Client: My target is the bleomycin resistance protein from Paenibacillus, at a site spanning helices, loops and a stretch of strand. The binder is a 120-residue nanobody.

Target sequence: MGFQCQVPILPVLSMDDSLAFYRDILGFDVAWVWNDNGYAAVKCGGVEFHLDVQESITTYRAHSYLFVEDVEEIHAVYKSKGVDIVQEIEQKPWGVKEFTIRELNGHRFRIAQQV

Starting nanobody: QVQLVESGGGLVQAGGSLRLSCAASGFLLDVLELAWYRQAPGKQRELVAAIYSGGATYYADFVKGRFTISRGNAKNTVYLQMNSLSVEDTAVYYCATRADDEYDILRPYWGQGTQVTVSS

A model of the two together, with the target as the first chain:
Amino acid sequence: MGFQCQVPILPVLSMDDSLAFYRDILGFDVAWVWNDNGYAAVKCGGVEFHLDVQESITTYRAHSYLFVEDVEEIHAVYKSKGVDIVQEIEQKPWGVKEFTIRELNGHRFRIAQQV
Amino acid sequence: QVQLVESGGGLVQAGGSLRLSCAASGFLLDVLELAWYRQAPGKQRELVAAIYSGGATYYADFVKGRFTISRGNAKNTVYLQMNSLSVEDTAVYYCATRADDEYDILRPYWGQGTQVTVSS
Repeated sequence: MGFQCQVPILPVLSMDDSLAFYRDILGFDVAWVWNDNGYAAVKCGGVEFHLDVQESITTYRAHSYLFVEDVEEIHAVYKSKGVDIVQEIEQKPWGVKEFTIRELNGHRFRIAQQV
Repeated sequence: QVQLVESGGGLVQAGGSLRLSCAASGFLLDVLELAWYRQAPGKQRELVAAIYSGGATYYADFVKGRFTISRGNAKNTVYLQMNSLSVEDTAVYYCATRADDEYDILRPYWGQGTQVTVSS
């Protein structure tokens, strides 16, 4: 099997709001916007998401790990910006230090560093 | 039934200030975003400011530090303090929220709008 990468597609309620949040608050770059502002890509380092506009969000809420070089640094930045931290930073018994954020469409990211 | 009600609009002289208020009635399980939009005649509705569930805020570039969004003591109350108003700020201002209802469905909710008119 020759899979090369994975790009999750996240349902979002509004592209303008979502791009503003991902770019200005989470620190992603907007890679492109397509389909009359209905579909877009955001990226940061080796991580990429697609954003897909929908009228409501029912069943799919993402819950993903994002591994980083310095979890304490990202935590301090996100906390200072007022990012919704739904689980505070702590060391887990499986060998990571992590915290969990919730973004504006209800998706959750575990920001983690291997320790 | 969820309803958003804006207030505080009106006629104001250029350079003046207004404070917009918005209160939600009805049942909302979890509020992820409270926002203000505006729509001037002949233009598309545009995002002015937002405050998110963690307290982070966003302002459109045209705000230029003149407006401040804030939450009230009630979870579903939001304000927009508008200072140094100019004629270009004339528009209908809409309160919006993105929230889960009792069935865990995330939906947008909109108010009916309040007119802001800035005279020179």

How do they meet?

Consultant: Structures and outcomes here are both computed by a prediction model, with no laboratory measurement. Numbering is sequential along each chain, not by an antibody scheme. CDR1 and CDR2 cover a hydrophobic patch formed by target F21, I25 and L104, bordered by the charged D17, D84 and R102. CDR2 also makes backbone hydrogen bonds with target G82, while CDR3 reaches target L13, I57, T58 and R61.

Client: The first candidate is Y52->H, in CDR2. How does it fare?

Consultant: Predicted binding is far weaker than for the starting design. Binder Y52 rests against target F21, I25 and L104, and with histidine the model cannot place the nanobody reliably. A smaller, more polar ring may cover that patch poorly in this setting.

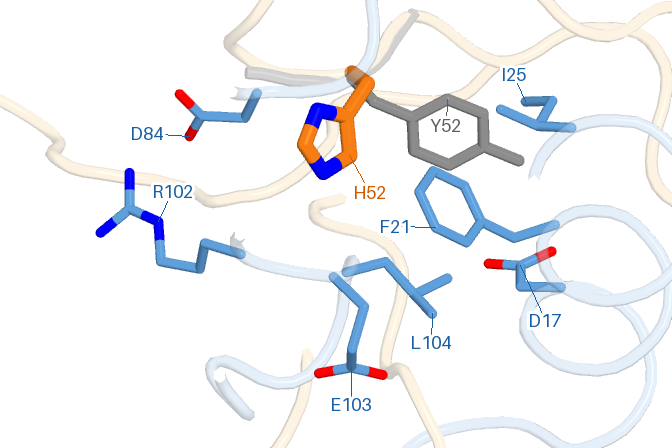
Y52->H overlaid on the earlier pose near target F21, I25 and L104, with the old side chain gray, the new one orange and target residues blue. Throughout, dashed lines are the polar contacts of just the one model drawn; the description keeps to bonds found in a majority of the models.

Client: What about G54->R/R107->N, in CDR2 and CDR3?

Consultant: The pair is predicted to bind much worse. Binder G54 only grazes target G82, V83 and D84, and binder R107 brushes target L13 and S56. The candidate has no dependable pose. Glycine may allow a turn that arginine disfavors, but either substitution could be responsible.

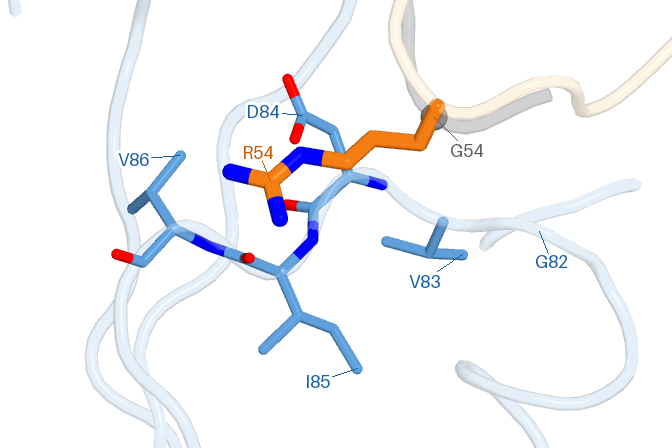
G54->R overlaid on the earlier pose, beside target G82, V83 and D84.

Client: And L32->W, in CDR1?

Consultant: Predicted affinity falls sharply. The binder's leucine fits against target R102, L104 and N105, whereas tryptophan leaves the arrangement uncertain. Both are hydrophobic, so the bulky double ring is the likely problem.

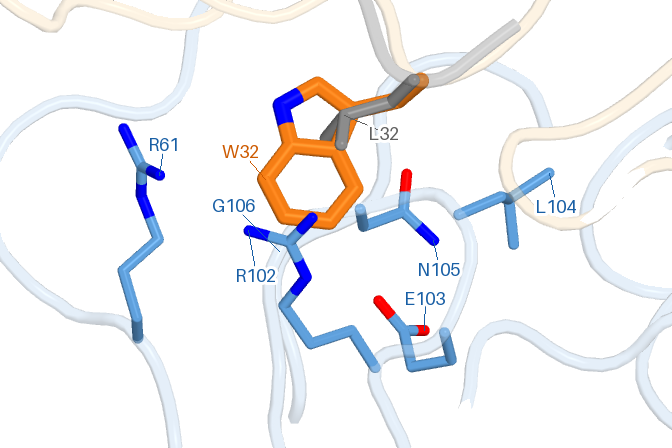
L32->W with target R102, L104 and N105.

Client: What does S53->Y do in CDR2?

Consultant: It is far inferior by the score. Binder S53 hydrogen-bonds to target D84, and no convincing complex emerges with tyrosine. Its hydroxyl sits much farther from the backbone, probably too far to replace serine's.

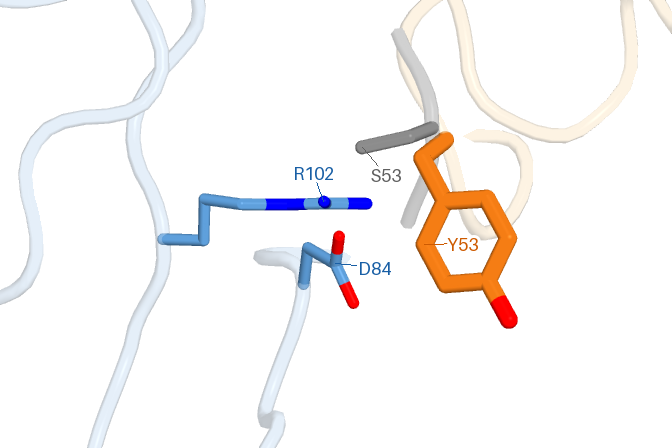
S53->Y superimposed on the earlier pose, with target D84 and R102.

Client: And S53->D at the same position?

Consultant: It is predicted to bind worse, so the starting design remains the running best. Aspartate gains a salt bridge to target R102, but trades the hydrogen bond with target D84 for two negative charges close together. That cost seems to outweigh the gain.

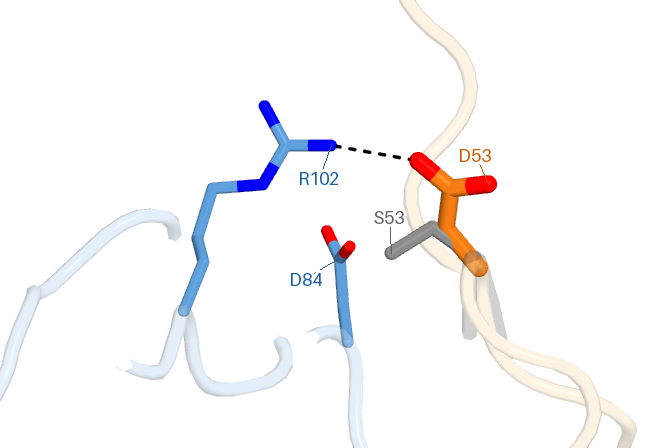
S53->D with target D84 and R102.

Client: How does P108->Q, in CDR3, compare?

Consultant: Predicted binding is stronger, and this becomes the running best. Proline lies against target L13, while glutamine only skims target L13 and D17. The gains appear nearby: binder R98 now touches target L104 and hydrogen-bonds to target N105, and binder R107 settles against target S56. Removing proline's backbone constraint may let the loop seat better.

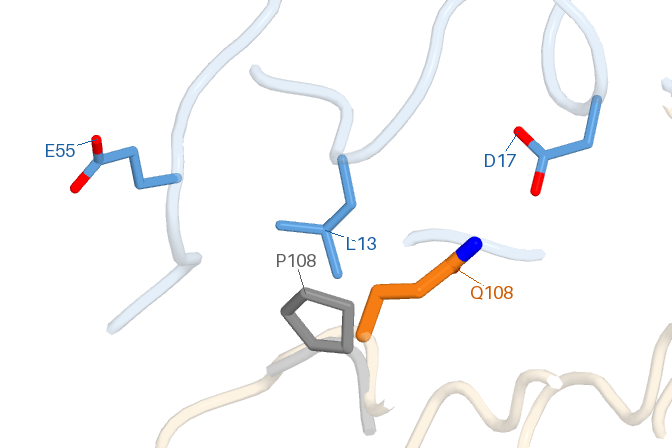
P108->Q with target L13, D17 and E55.

Client: With Q108 carried forward, what about R98->I in CDR3?

Consultant: It is predicted to destabilize the complex greatly. Binder R98 contacts target L13 and L104, forms a salt bridge with target D17 and hydrogen-bonds to target N105. Isoleucine can make neither polar link, which may be why the model finds no reliable placement.

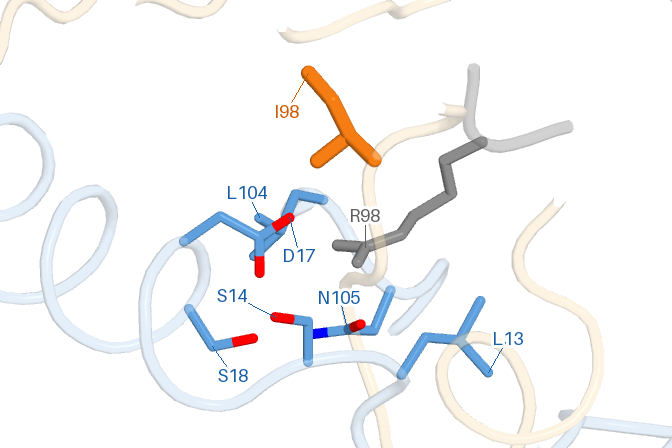
R98->I overlaid on the earlier pose, near target L13, D17, L104 and N105.

Client: And G54->H/A56->W, both in CDR2?

Consultant: Predicted binding is much weaker. Binder G54 lies lightly along target G82 to D84, and binder A56 nestles against target I25 and G82, bonding to the latter's backbone. The new pose is unresolved. Two rings could crowd this close approach, though their effects cannot be separated.

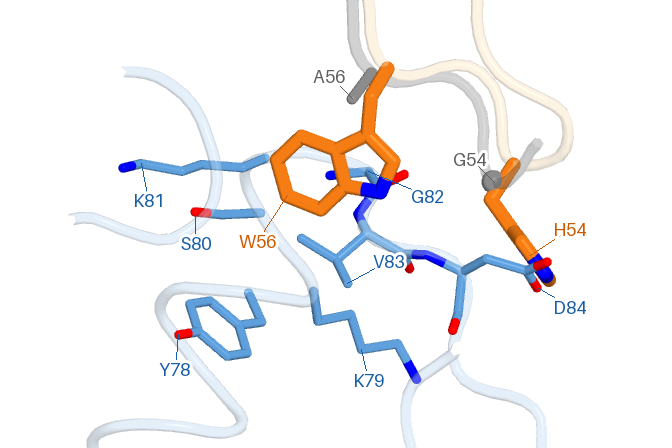
G54->H/A56->W superimposed on the earlier pose, near target K81, G82, V83 and D84.

Client: What happens with A56->G alone?

Consultant: Predicted affinity falls, so alanine stays. Glycine keeps the backbone hydrogen bond to target G82 but loses the packing against target I25 and G82. Binder Y52 picks up target I25, while binder L32 loses target N105. Alanine's methyl group appears to fill a useful space.

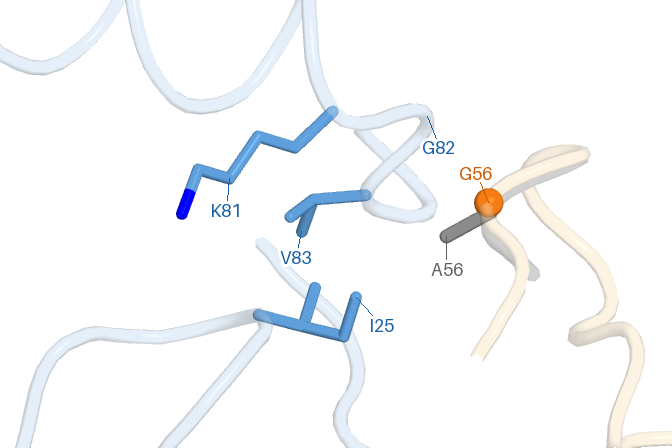
A56->G with target I25, K81, G82 and V83.

Client: How does Y52->H fare on the running best that carries Q108?

Consultant: Here it is superior by the score, and it is kept. Tyrosine touches target F21 and L104. Histidine retains both, adds target V83, D84 and E103, and hydrogen-bonds to the backbone of target R102. In the binder's framework, Y37 gains a hydrogen bond to target S14 and L47 one to target D16, although binder L32 and R98 lose some packing.

Only Q108 distinguishes this from the first candidate, so a change in CDR3 apparently alters what CDR2 can accommodate.

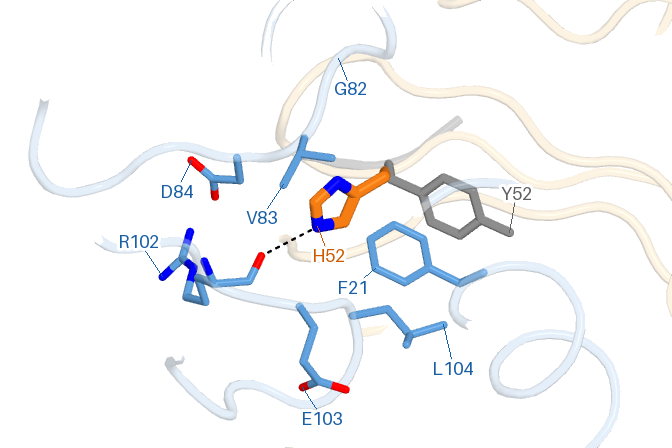
Y52->H with target F21, V83, D84, R102, E103 and L104.

Client: With H52 and Q108 in place, what about G54->K/A56->V?

Consultant: That candidate is predicted to bind far worse. The binder's glycine and alanine sit by target G82, with alanine also against target I25, and their replacements yield no trustworthy pose. A long lysine or a branched valine may hold the two backbones apart.

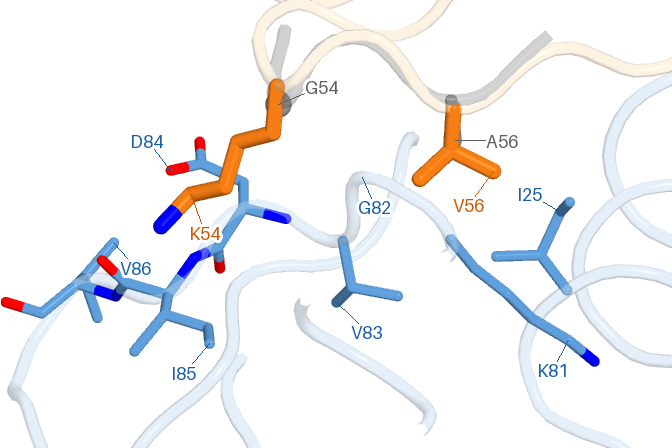
G54->K/A56->V overlaid on the earlier pose, near target I25, G82, V83 and D84.

Client: And G54->H/I105->H, spanning CDR2 and CDR3?

Consultant: Predicted affinity falls steeply. Binder G54 skirts target G82 to D84, and binder I105 leans on target T58. With two histidines the placement is uncertain. Every candidate replacing G54 fares badly, which suggests glycine matters, but each also carries a second substitution.

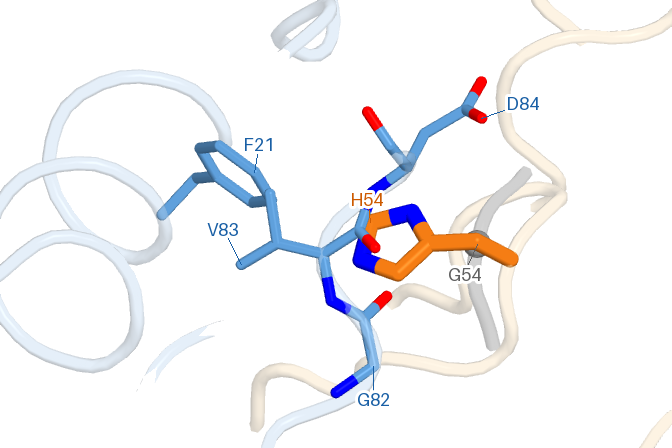
G54->H superimposed on the earlier pose, with target F21, G82, V83 and D84.

Client: What does R98->I do now that the binder has H52?

Consultant: It is again far inferior by the score. Arginine touches target L13, pairs with target D17 and hydrogen-bonds to target N105 and the L104 backbone. Isoleucine gives no credible complex, plausibly because those polar links and the positive charge vanish without compensation.

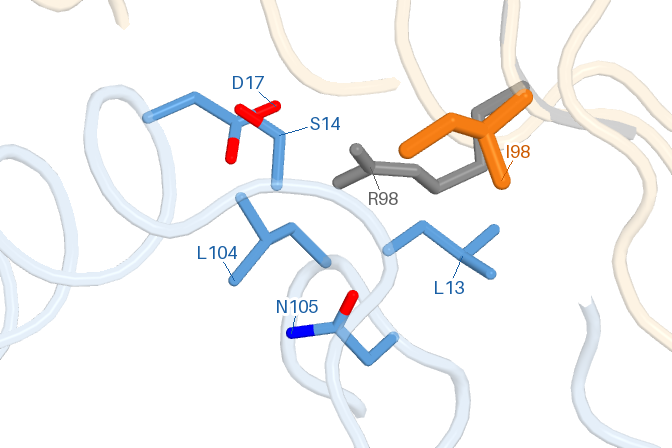
R98->I overlaid on the earlier pose, with target L13, S14, D17, L104 and N105.

Client: How about E33->G, in CDR1?

Consultant: Predicted binding is far weaker. Binder E33 rests against target D17 despite their like charges, and glycine leaves the model without a settled pose. Lost packing or a floppier backbone may outweigh any relief from repulsion, but the contacts alone don't explain so large a drop.

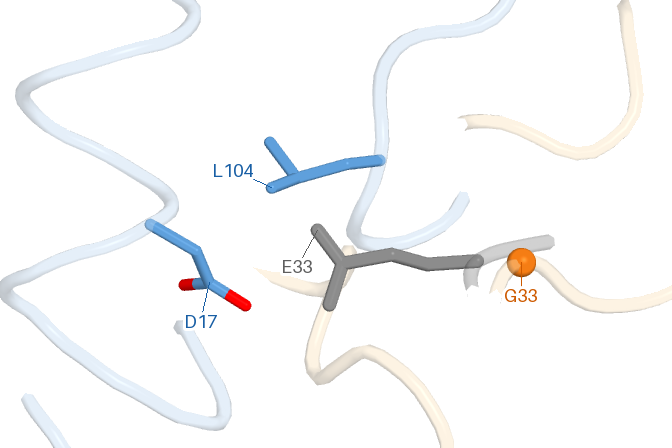
E33->G superimposed on the earlier pose, near target D17 and L104.

Client: What about R98->I/D100->L, both in CDR3?

Consultant: The pair is predicted to stabilize the complex and joins the running best. Binder I98 keeps only the contact with target L13, and L100 merely brushes target R61, where aspartate had a salt bridge. Binder L32 regains target L104 as binder Y58 loses it, and binder L106 shifts from target L13 and N105 to R61.

R98->I alone is far inferior on this same background, so D100->L makes the difference, though its effect on its own is unknown. Removing opposite charges together preserves the loop's net charge, which might help. The contacts offer no clear explanation.

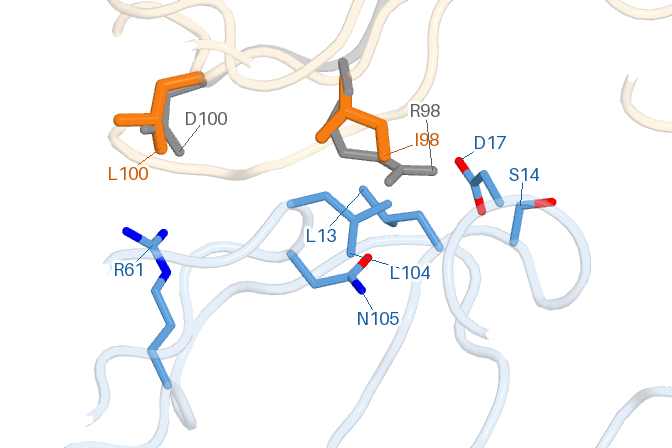
R98->I/D100->L with target L13, D17, R61, L104 and N105.

Client: From there, how does L32->E/S53->N fare, in CDR1 and CDR2?

Consultant: It is predicted to bind much worse. Binder L32 sits against target R102, L104 and N105, and binder S53 bonds to target D84. The candidate cannot be positioned with confidence. Glutamate may bring charge into a partly buried spot, or asparagine may be too long for serine's place.

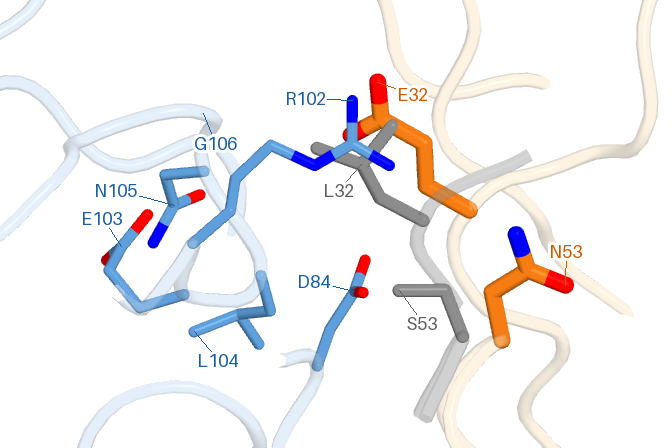
L32->E/S53->N overlaid on the earlier pose, near target D84, R102, L104 and N105.

Client: And E33->Y?

Consultant: It is inferior by the score, so glutamate stays. Tyrosine replaces the like-charge pairing with a hydrogen bond to target D17 and also reaches target L104. Despite further gains elsewhere, binder L47 loses its hold on target D16, and binder H52 loses target V83. The ring may improve its own surroundings while shifting the wider interface.

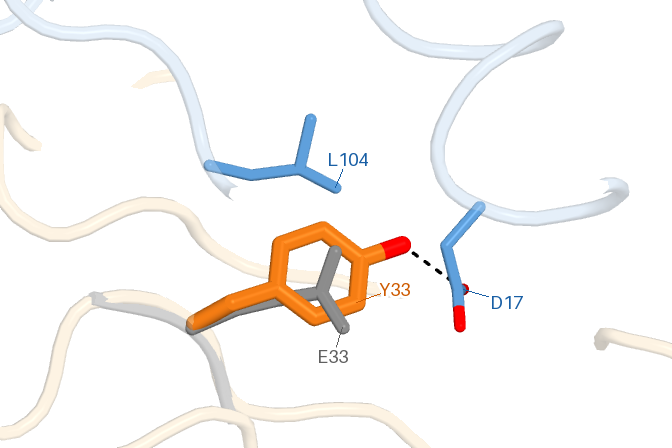
E33->Y with target D17 and L104.

Client: What about E33->Q/H52->Y?

Consultant: Predicted binding is about the same, and the running best stands. Glutamine hydrogen-bonds to target D17 without the repulsion. Tyrosine keeps target F21, bonds to D17 and touches L104, but gives up histidine's backbone bonds to target D84 and R102. The binder's framework also loses hydrogen bonds to target D16 and D17, so gains and losses seem to cancel.

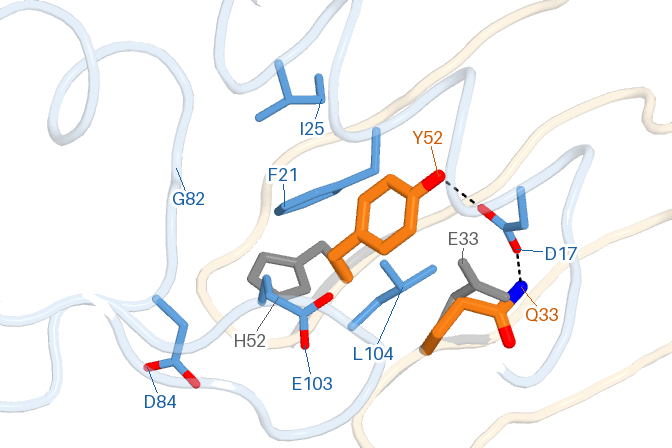
E33->Q/H52->Y with target D17, F21, D84 and L104.

Client: Which design is best overall?

Consultant: The one carrying Y52->H/R98->I/D100->L/P108->Q. Its predicted binding is far stronger than the starting design's, and its interface is modelled with confidence.

Final sequence: QVQLVESGGGLVQAGGSLRLSCAASGFLLDVLELAWYRQAPGKQRELVAAIHSGGATYYADFVKGRFTISRGNAKNTVYLQMNSLSVEDTAVYYCATIALDEYDILRQYWGQGTQVTVSS

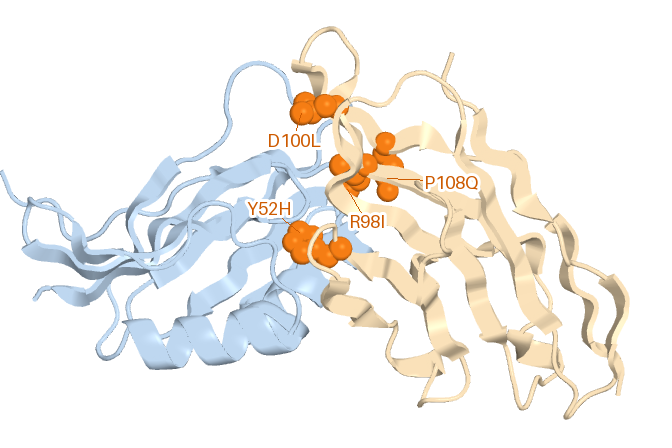
The whole final complex, with the target pale blue, the binder pale orange and side chains that differ from the start as orange spheres.

Client: What does this target want from a binder?

Consultant: The predictions favor a compact CDR2 against target G82 to D84: serine at binder position 53 to bond with D84, alanine at 56 against target I25, and probably glycine at 54. Around the hydrophobic patch they favor leucine at binder position 32 and, once glutamine replaces proline at 108, histidine at 52, which combines packing with bonds to the target backbone. Position 98, beside target L13 and D17, suits arginine when binder D100 is present, while isoleucine paired with L100 is predicted to do better still.

Other modelled contacts, untested by substitution, join binder D30 to target R102, binder Y37 and L47 to the region around target D17, binder Y58 to target F21 and I25, and binder D104 and L106 to target R61 and I57.

The predictions argue against bulk at binder positions 32 and 53, and probably at 54 and 56. They also disfavor an acid facing target D84, glycine at binder position 33 or 56, tyrosine at 33, and isoleucine at 98 while aspartate remains at 100.